Target, a STAS domain-containing protein from Endozoicomonas: MDYSTYQSNDCHVVELHDDFDSGTVNDIKGYFEGLIEDGAGDVLIDMSEMGEIDSSGVGALVFLYKRLRMNSRNLGLLGVNGQADELLTMLRISQAIKQYESIEEYLGKH

Starting design, a 77-residue minibinder: GFSEKDKKELKRLIKEHMEAPEEKAEEMSEEELEEYMDEIQEKILDLIYKYFGESDAESIKAEEKPLDEVIEELESQ

Backbone model:
Amino acid sequence: MDYSTYQSNDCHVVELHDDFDSGTVNDIKGYFEGLIEDGAGDVLIDMSEMGEIDSSGVGALVFLYKRLRMNSRNLGLLGVNGQADELLTMLRISQAIKQYESIEEYLGKH
Amino acid sequence: GFSEKDKKELKRLIKEHMEAPEEKAEEMSEEELEEYMDEIQEKILDLIYKYFGESDAESIKAEEKPLDEVIEELESQ
């Protein structure tokens, strides 16, 4: 799976560049586990350049969300597209895993 | 795994979360409704997490079908 990472302030940013589905999610789940074990900082998933997401991708987001919450860390989503927004809304999780227009908006609220 | 009981509960919770704003508005304050909606949403997240949280990366593909079935049923409504 193609993705990029960087830090801004104490926030970890993961930019997705590929489909986020059953064919790709296993490649990044290990990296997510590493972020969790790091034990510090919020995480933002930038979906603006992402392809399509399926139930496996949603599951990976929920996995990350719940694990971060165990250490009082936040997960936010940037640049959610229409297909991804439809799926997250259908599953009724958009209010818990919050969406932001930009990292600046996220940092301004946290 | 994600049992038939878990699939039924997930569908029930999603429907409740979708319908509660219209069905509960007369019974609850805005604050009470927000708490109710948050509680339902956390239960939804717990079920999805159960599906993924006990799986390693290689076993996720074997477990994805139950959530896909829930999604397909919701789309057909």

The site is largely helical. The target offers nonpolar surface at V62, F63, L87, M90 and L91, positive charges at K29, K66, R67 and R69, and a loop arginine, R92. The binder lays its second helix across this face, with the first beside target R92 and the third against target S55 and M90. All structures and binding effects here are computed, and none is measured.

## Candidate 1

Once Q41→K is introduced, the binder is predicted to bind far more weakly. In its second helix, Q41 hydrogen-bonds to the backbone of target R92 and A96 and touches I93, Q95 and A96. The lysine variant has no reliable pose, perhaps because a positive charge is poorly accommodated so near R92.

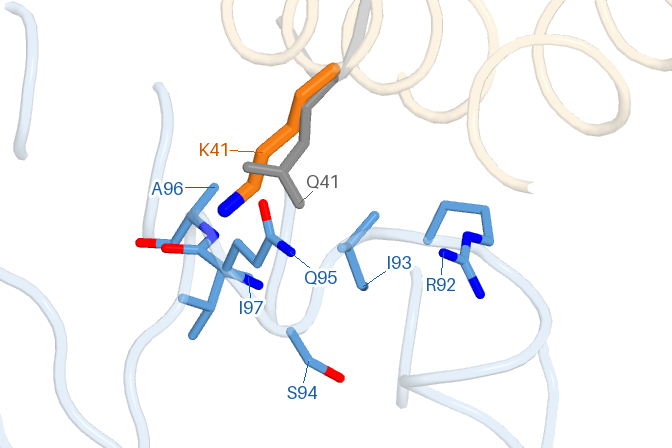
Q41→K overlaid on the earlier pose near target R92, Q95 and A96, with the old side chain gray, the new orange and target residues blue. Throughout, dashed lines are the polar contacts of just the one model drawn; only those that persist from model to model count as bonds in the text.

## Candidate 2

With Q41→L in place, the target is predicted to be engaged better than by the starting design. Leucine gives up the hydrogen bonds but rests against target R92, Q95 and A96, while binder H17 gains Q95 and binder L45 trades I93 for A96. Nonpolar packing seems to outweigh the lost bonds, and this becomes the working design.

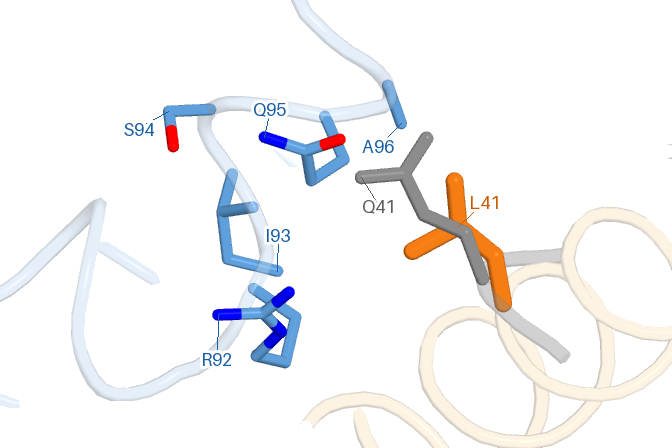
Q41→L beside target R92, Q95 and A96.

## Candidate 3

For E42→K + I44→K, modelled binding deteriorates sharply, and the docking becomes uncertain. In the working design's second helix, E42 pairs with target K66 and R69, and I44 leans on target R92. Both lysines would face positive charges, so either could be responsible.

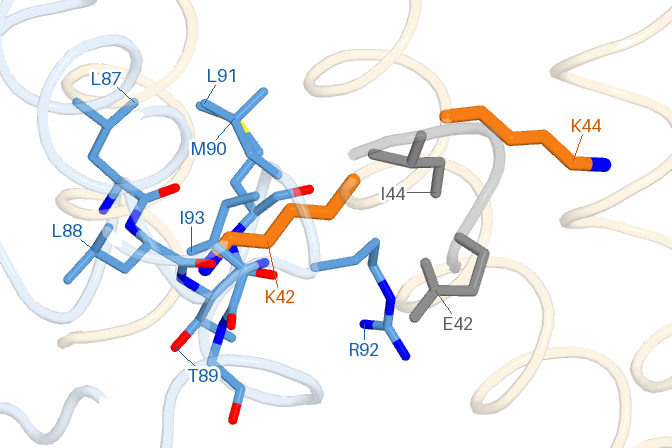
E42→K + I44→K overlaid on the earlier pose, with target M90, L91 and R92.

## Candidate 4

E42→W appears inconsequential for predicted binding. Tryptophan exchanges the salt bridges to target K66 and R69 for packing against R69. Either the bridges contribute little or the ring compensates; the working design keeps glutamate.

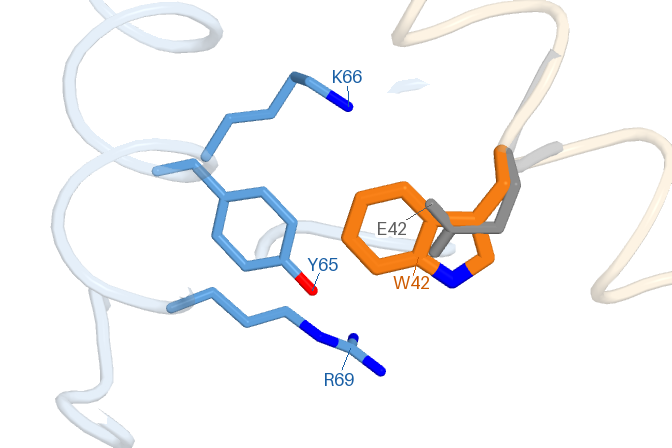
E42→W beside target Y65, K66 and R69.

## Candidate 5

Once I14→V + E42→K + K65→R is introduced, the binder is expected to bind much more weakly. No dependable pose emerges. First-helix I14 normally contacts target L91 and R92, and third-helix K65 bonds to target S22 and D54. The recurring lysine at 42 is suspect, but is not tested alone.

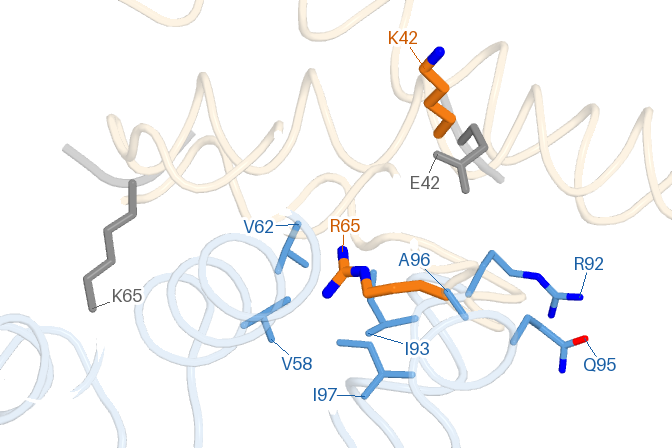
K65→R and E42→K overlaid on the earlier pose, with target V62, R92 and I93.

## Candidate 6

With A62→L in place, the modelled binder engages the target about as well as the working design. Neither residue at this third-helix position makes lasting contact with the target, which plausibly explains the indifference. Alanine stays.

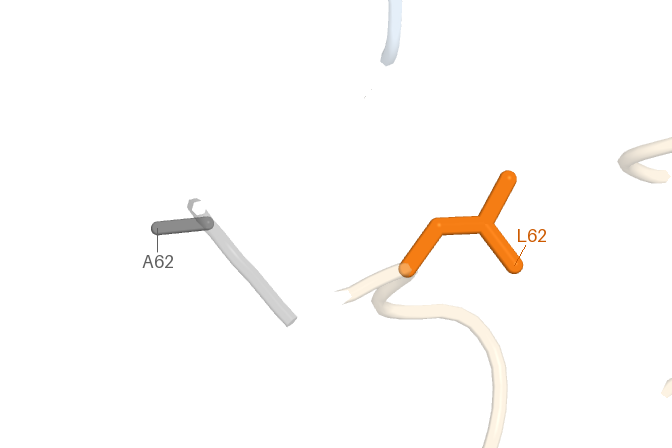
A62→L, with the old binder overlaid on the new pose and no target residue nearby.

## Candidate 7

For L41→F + E42→Q + L45→Y, predicted binding falls steeply, leaving no trustworthy pose. Binder L45 ordinarily nestles against target V62, Y65 and A96, close to L41. Aromatic rings in place of both leucines may crowd this patch, although the charge at 42 also disappears.

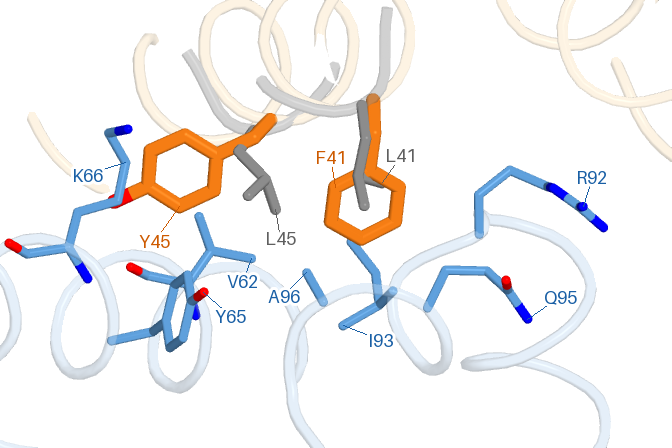
L45→Y and L41→F overlaid on the earlier pose near target V62, Y65 and A96.

## Candidate 8

I44→E + D68→H appears highly detrimental to computed binding. Despite its complementary charge, glutamate only grazes target R92 and L91, and binder I14 also loses R92. In the third helix, histidine forfeits the aspartate's hydrogen bond to target S55. Lost packing and lost bonding may both contribute.

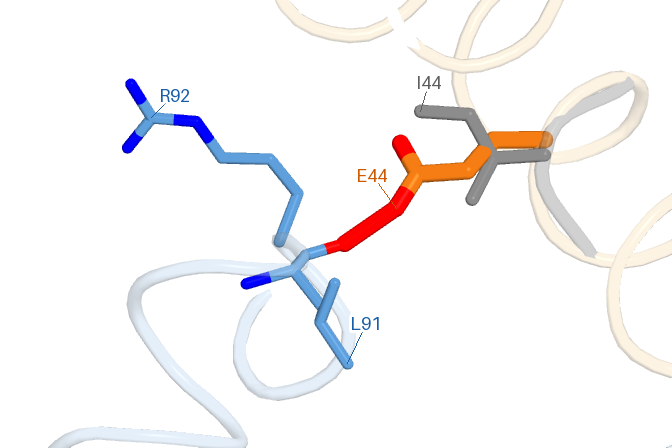
I44→E beside target L91 and R92.

## Candidate 9

Once H17→Y is introduced, predicted binding becomes weaker. Both rings lie against target R92 and Q95 from the first helix, but histidine hydrogen-bonds to R92, whereas tyrosine bonds to Q95. The histidine's size or its link to R92 seems the better fit, so H17 remains.

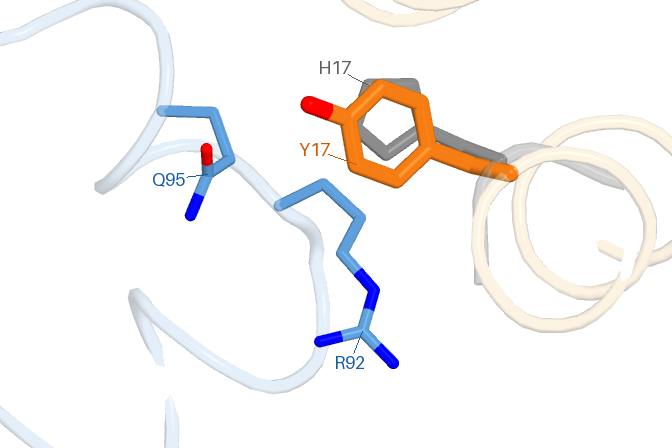
H17→Y beside target R92 and Q95.

## Candidate 10

With I44→V + L45→R + I60→E in place, the target is predicted to be engaged far worse, and no pose is convincing. Valine shortens the side chain against target R92, while third-helix I60 only brushes target S56 to begin with. Arginine at 45, putting charge against target V62 and near K66, is a plausible but unproven cause.

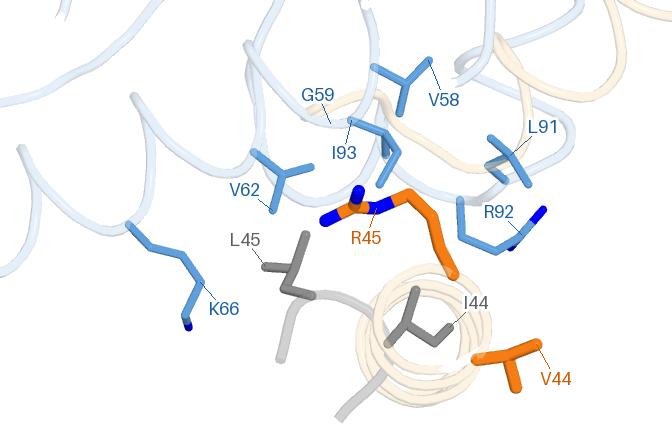
L45→R and I44→V overlaid on the earlier pose near target V62, K66 and R92.

## Candidate 11

For M18→D + Y49→F, modelled binding deteriorates. First-helix aspartate replaces packing on target R92 with a salt bridge, but binder H17 loses its hydrogen bond to that arginine. In the second helix, phenylalanine keeps target F63 and K66 but loses R67. The new salt bridge apparently does not offset the losses.

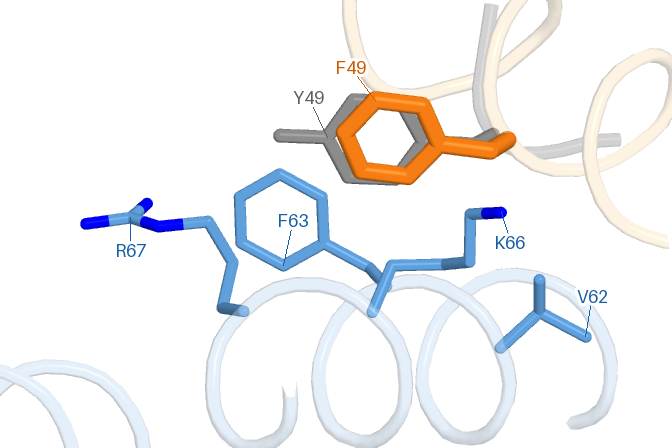
Y49→F beside target F63, K66 and R67.

## Candidate 12

M18→K + Y49→D + F52→Y appears beneficial to predicted binding. Lysine still lies along target R92. Aspartate leaves target F63, stays against K66 and forms a salt bridge with R67, suiting this basic edge. Second-helix Y52 covers target G59, A60 and F63, relinquishing V25 and K29. Binder Y51 gains a hydrogen bond to target S55, while binder E42 loses K66. The credit cannot be divided, and all three mutations enter the working design.

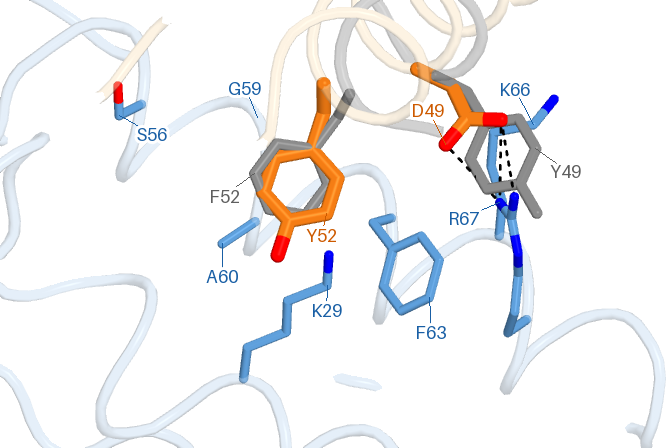
F52→Y and Y49→D beside target G59, F63, K66 and R67.

## Candidate 13

Once L41→N + Y51→F + E75→K is introduced, the binder is expected to hold less tightly. Asparagine hydrogen-bonds to the backbone of target R92 but loses leucine's packing, echoing the earlier glutamine. Phenylalanine lacks the hydroxyl that bonds to target S55 and loses contact there. Third-helix K75 still touches target M90, though binder I71 no longer does.

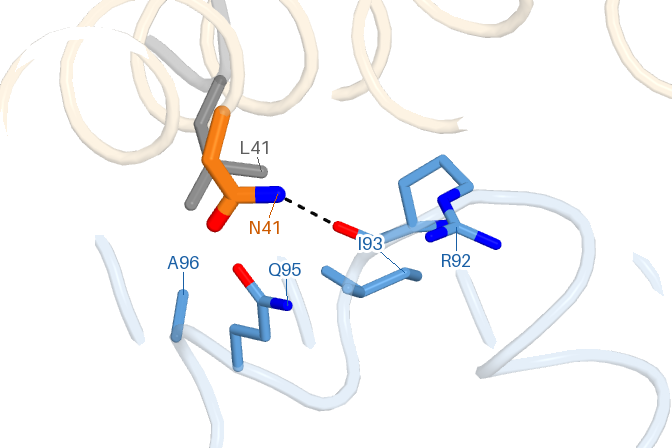
L41→N beside target R92, Q95 and A96.

## Candidate 14

With K18→R + D46→E + D56→E in place, modelled engagement is far worse than in the working design. Arginine scarcely reaches target R92, and binder H17 loses its bond there. The second-helix aspartates pair with target K66 and K29, respectively, but neither glutamate keeps a stable contact, although binder E42 regains K66. Each mutation preserves charge, suggesting that side-chain length and shape matter.

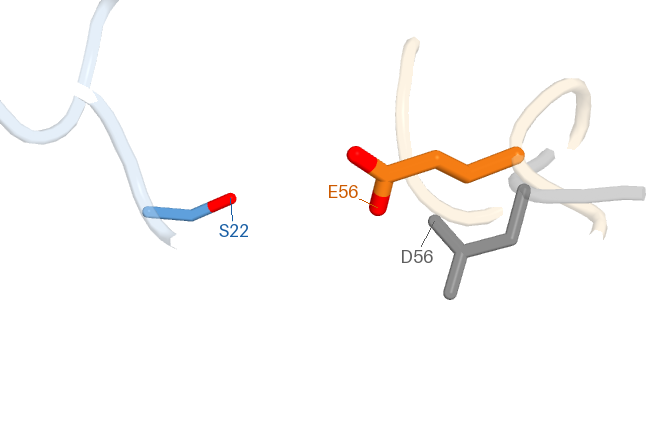
D56→E near target S22, with the old binder overlaid on the new pose.

## Candidate 15

For L41→N + D49→V + Y52→L, predicted binding drops steeply, and the binder docks differently. Asparagine bonds to target Q95, and valine meets target V62, with the R67 salt bridge gone. Leucine lies against target S55, V58 and L91 instead of G59, A60 and F63. The replaced residues may together help set the binder's position.

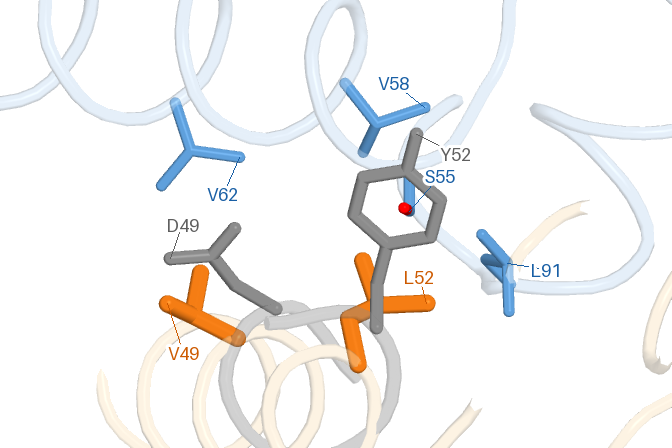
Y52→L and D49→V near target S55, V58, V62 and L91, with the old binder overlaid on the new pose.

## Candidate 16

I44→W + I60→S + I71→Y appears very damaging to computed binding, and the placement is unreliable. Binder I60 has no persistent target contact, but I44 adjoins target R92, and third-helix I71 fits among target S55, L87, M90 and L91. Large rings may overfill either space.

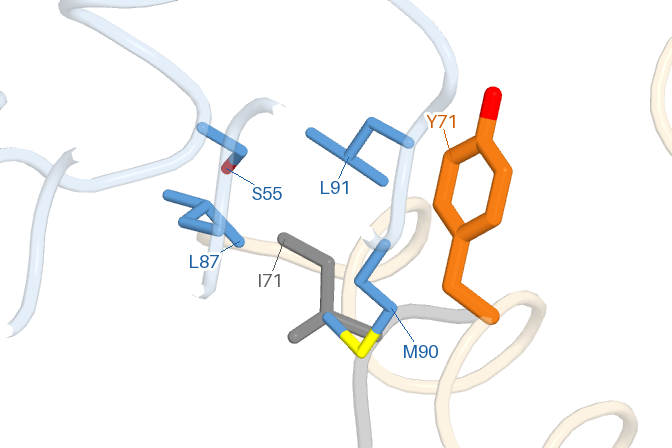
I71→Y beside target S55, L87, M90 and L91.

## Candidate 17

Once G53→I + S59→G is introduced, the binder is predicted to bind more tightly. Isoleucine extends from the second helix onto target F63, where glycine offers no side chain. Loop position 59 makes no lasting target contact before or after. The added nonpolar packing is the likelier explanation, though loop flexibility could contribute. Both mutations are kept.

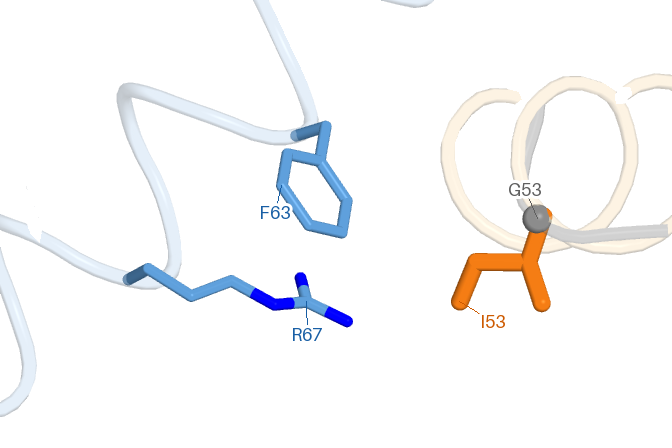
G53→I beside target F63 and R67.

## What the target wants

The best design overall carries M18→K + Q41→L + Y49→D + F52→Y + G53→I + S59→G and is predicted to bind far better than the start, with a confidently modelled interface.

Final sequence: GFSEKDKKELKRLIKEHKEAPEEKAEEMSEEELEEYMDEILEKILDLIDKYYIESDAEGIKAEEKPLDEVIEELESQ

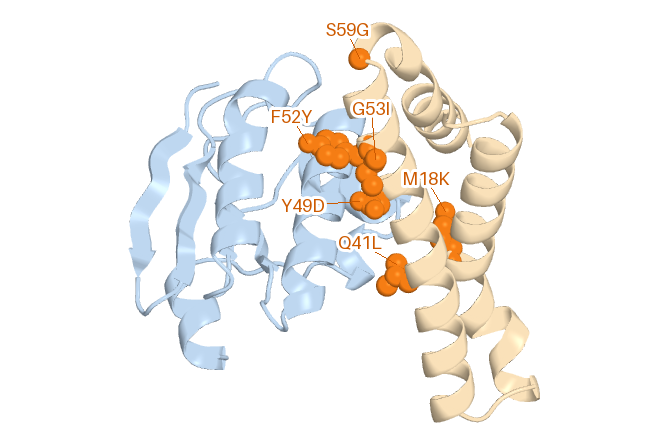
The final complex, with the target pale blue, the binder pale orange and side chains that differ from the start as orange spheres.

The predictions favor medium-sized aliphatic side chains at binder positions 41, 44, 45 and 71, along the target surface from V62 to L91, R92 and A96. They also favor Y52 and I53 over target F63, and H17 hydrogen-bonded to target R92. Around this core, the preferred design places aspartates at 46, 49 and 56 against target K66, R67 and K29, and bonds Y51 and D68 to target S55. Position 42 tolerates tryptophan, and position 62 leucine.

The models disfavor lysine at 41 and tyrosine at 17, each tested alone. Combined mutations argue more tentatively against positive charge at 42, 44 or 45, aromatic bulk in the aliphatic positions, and lengthening the aspartates at 46 and 56.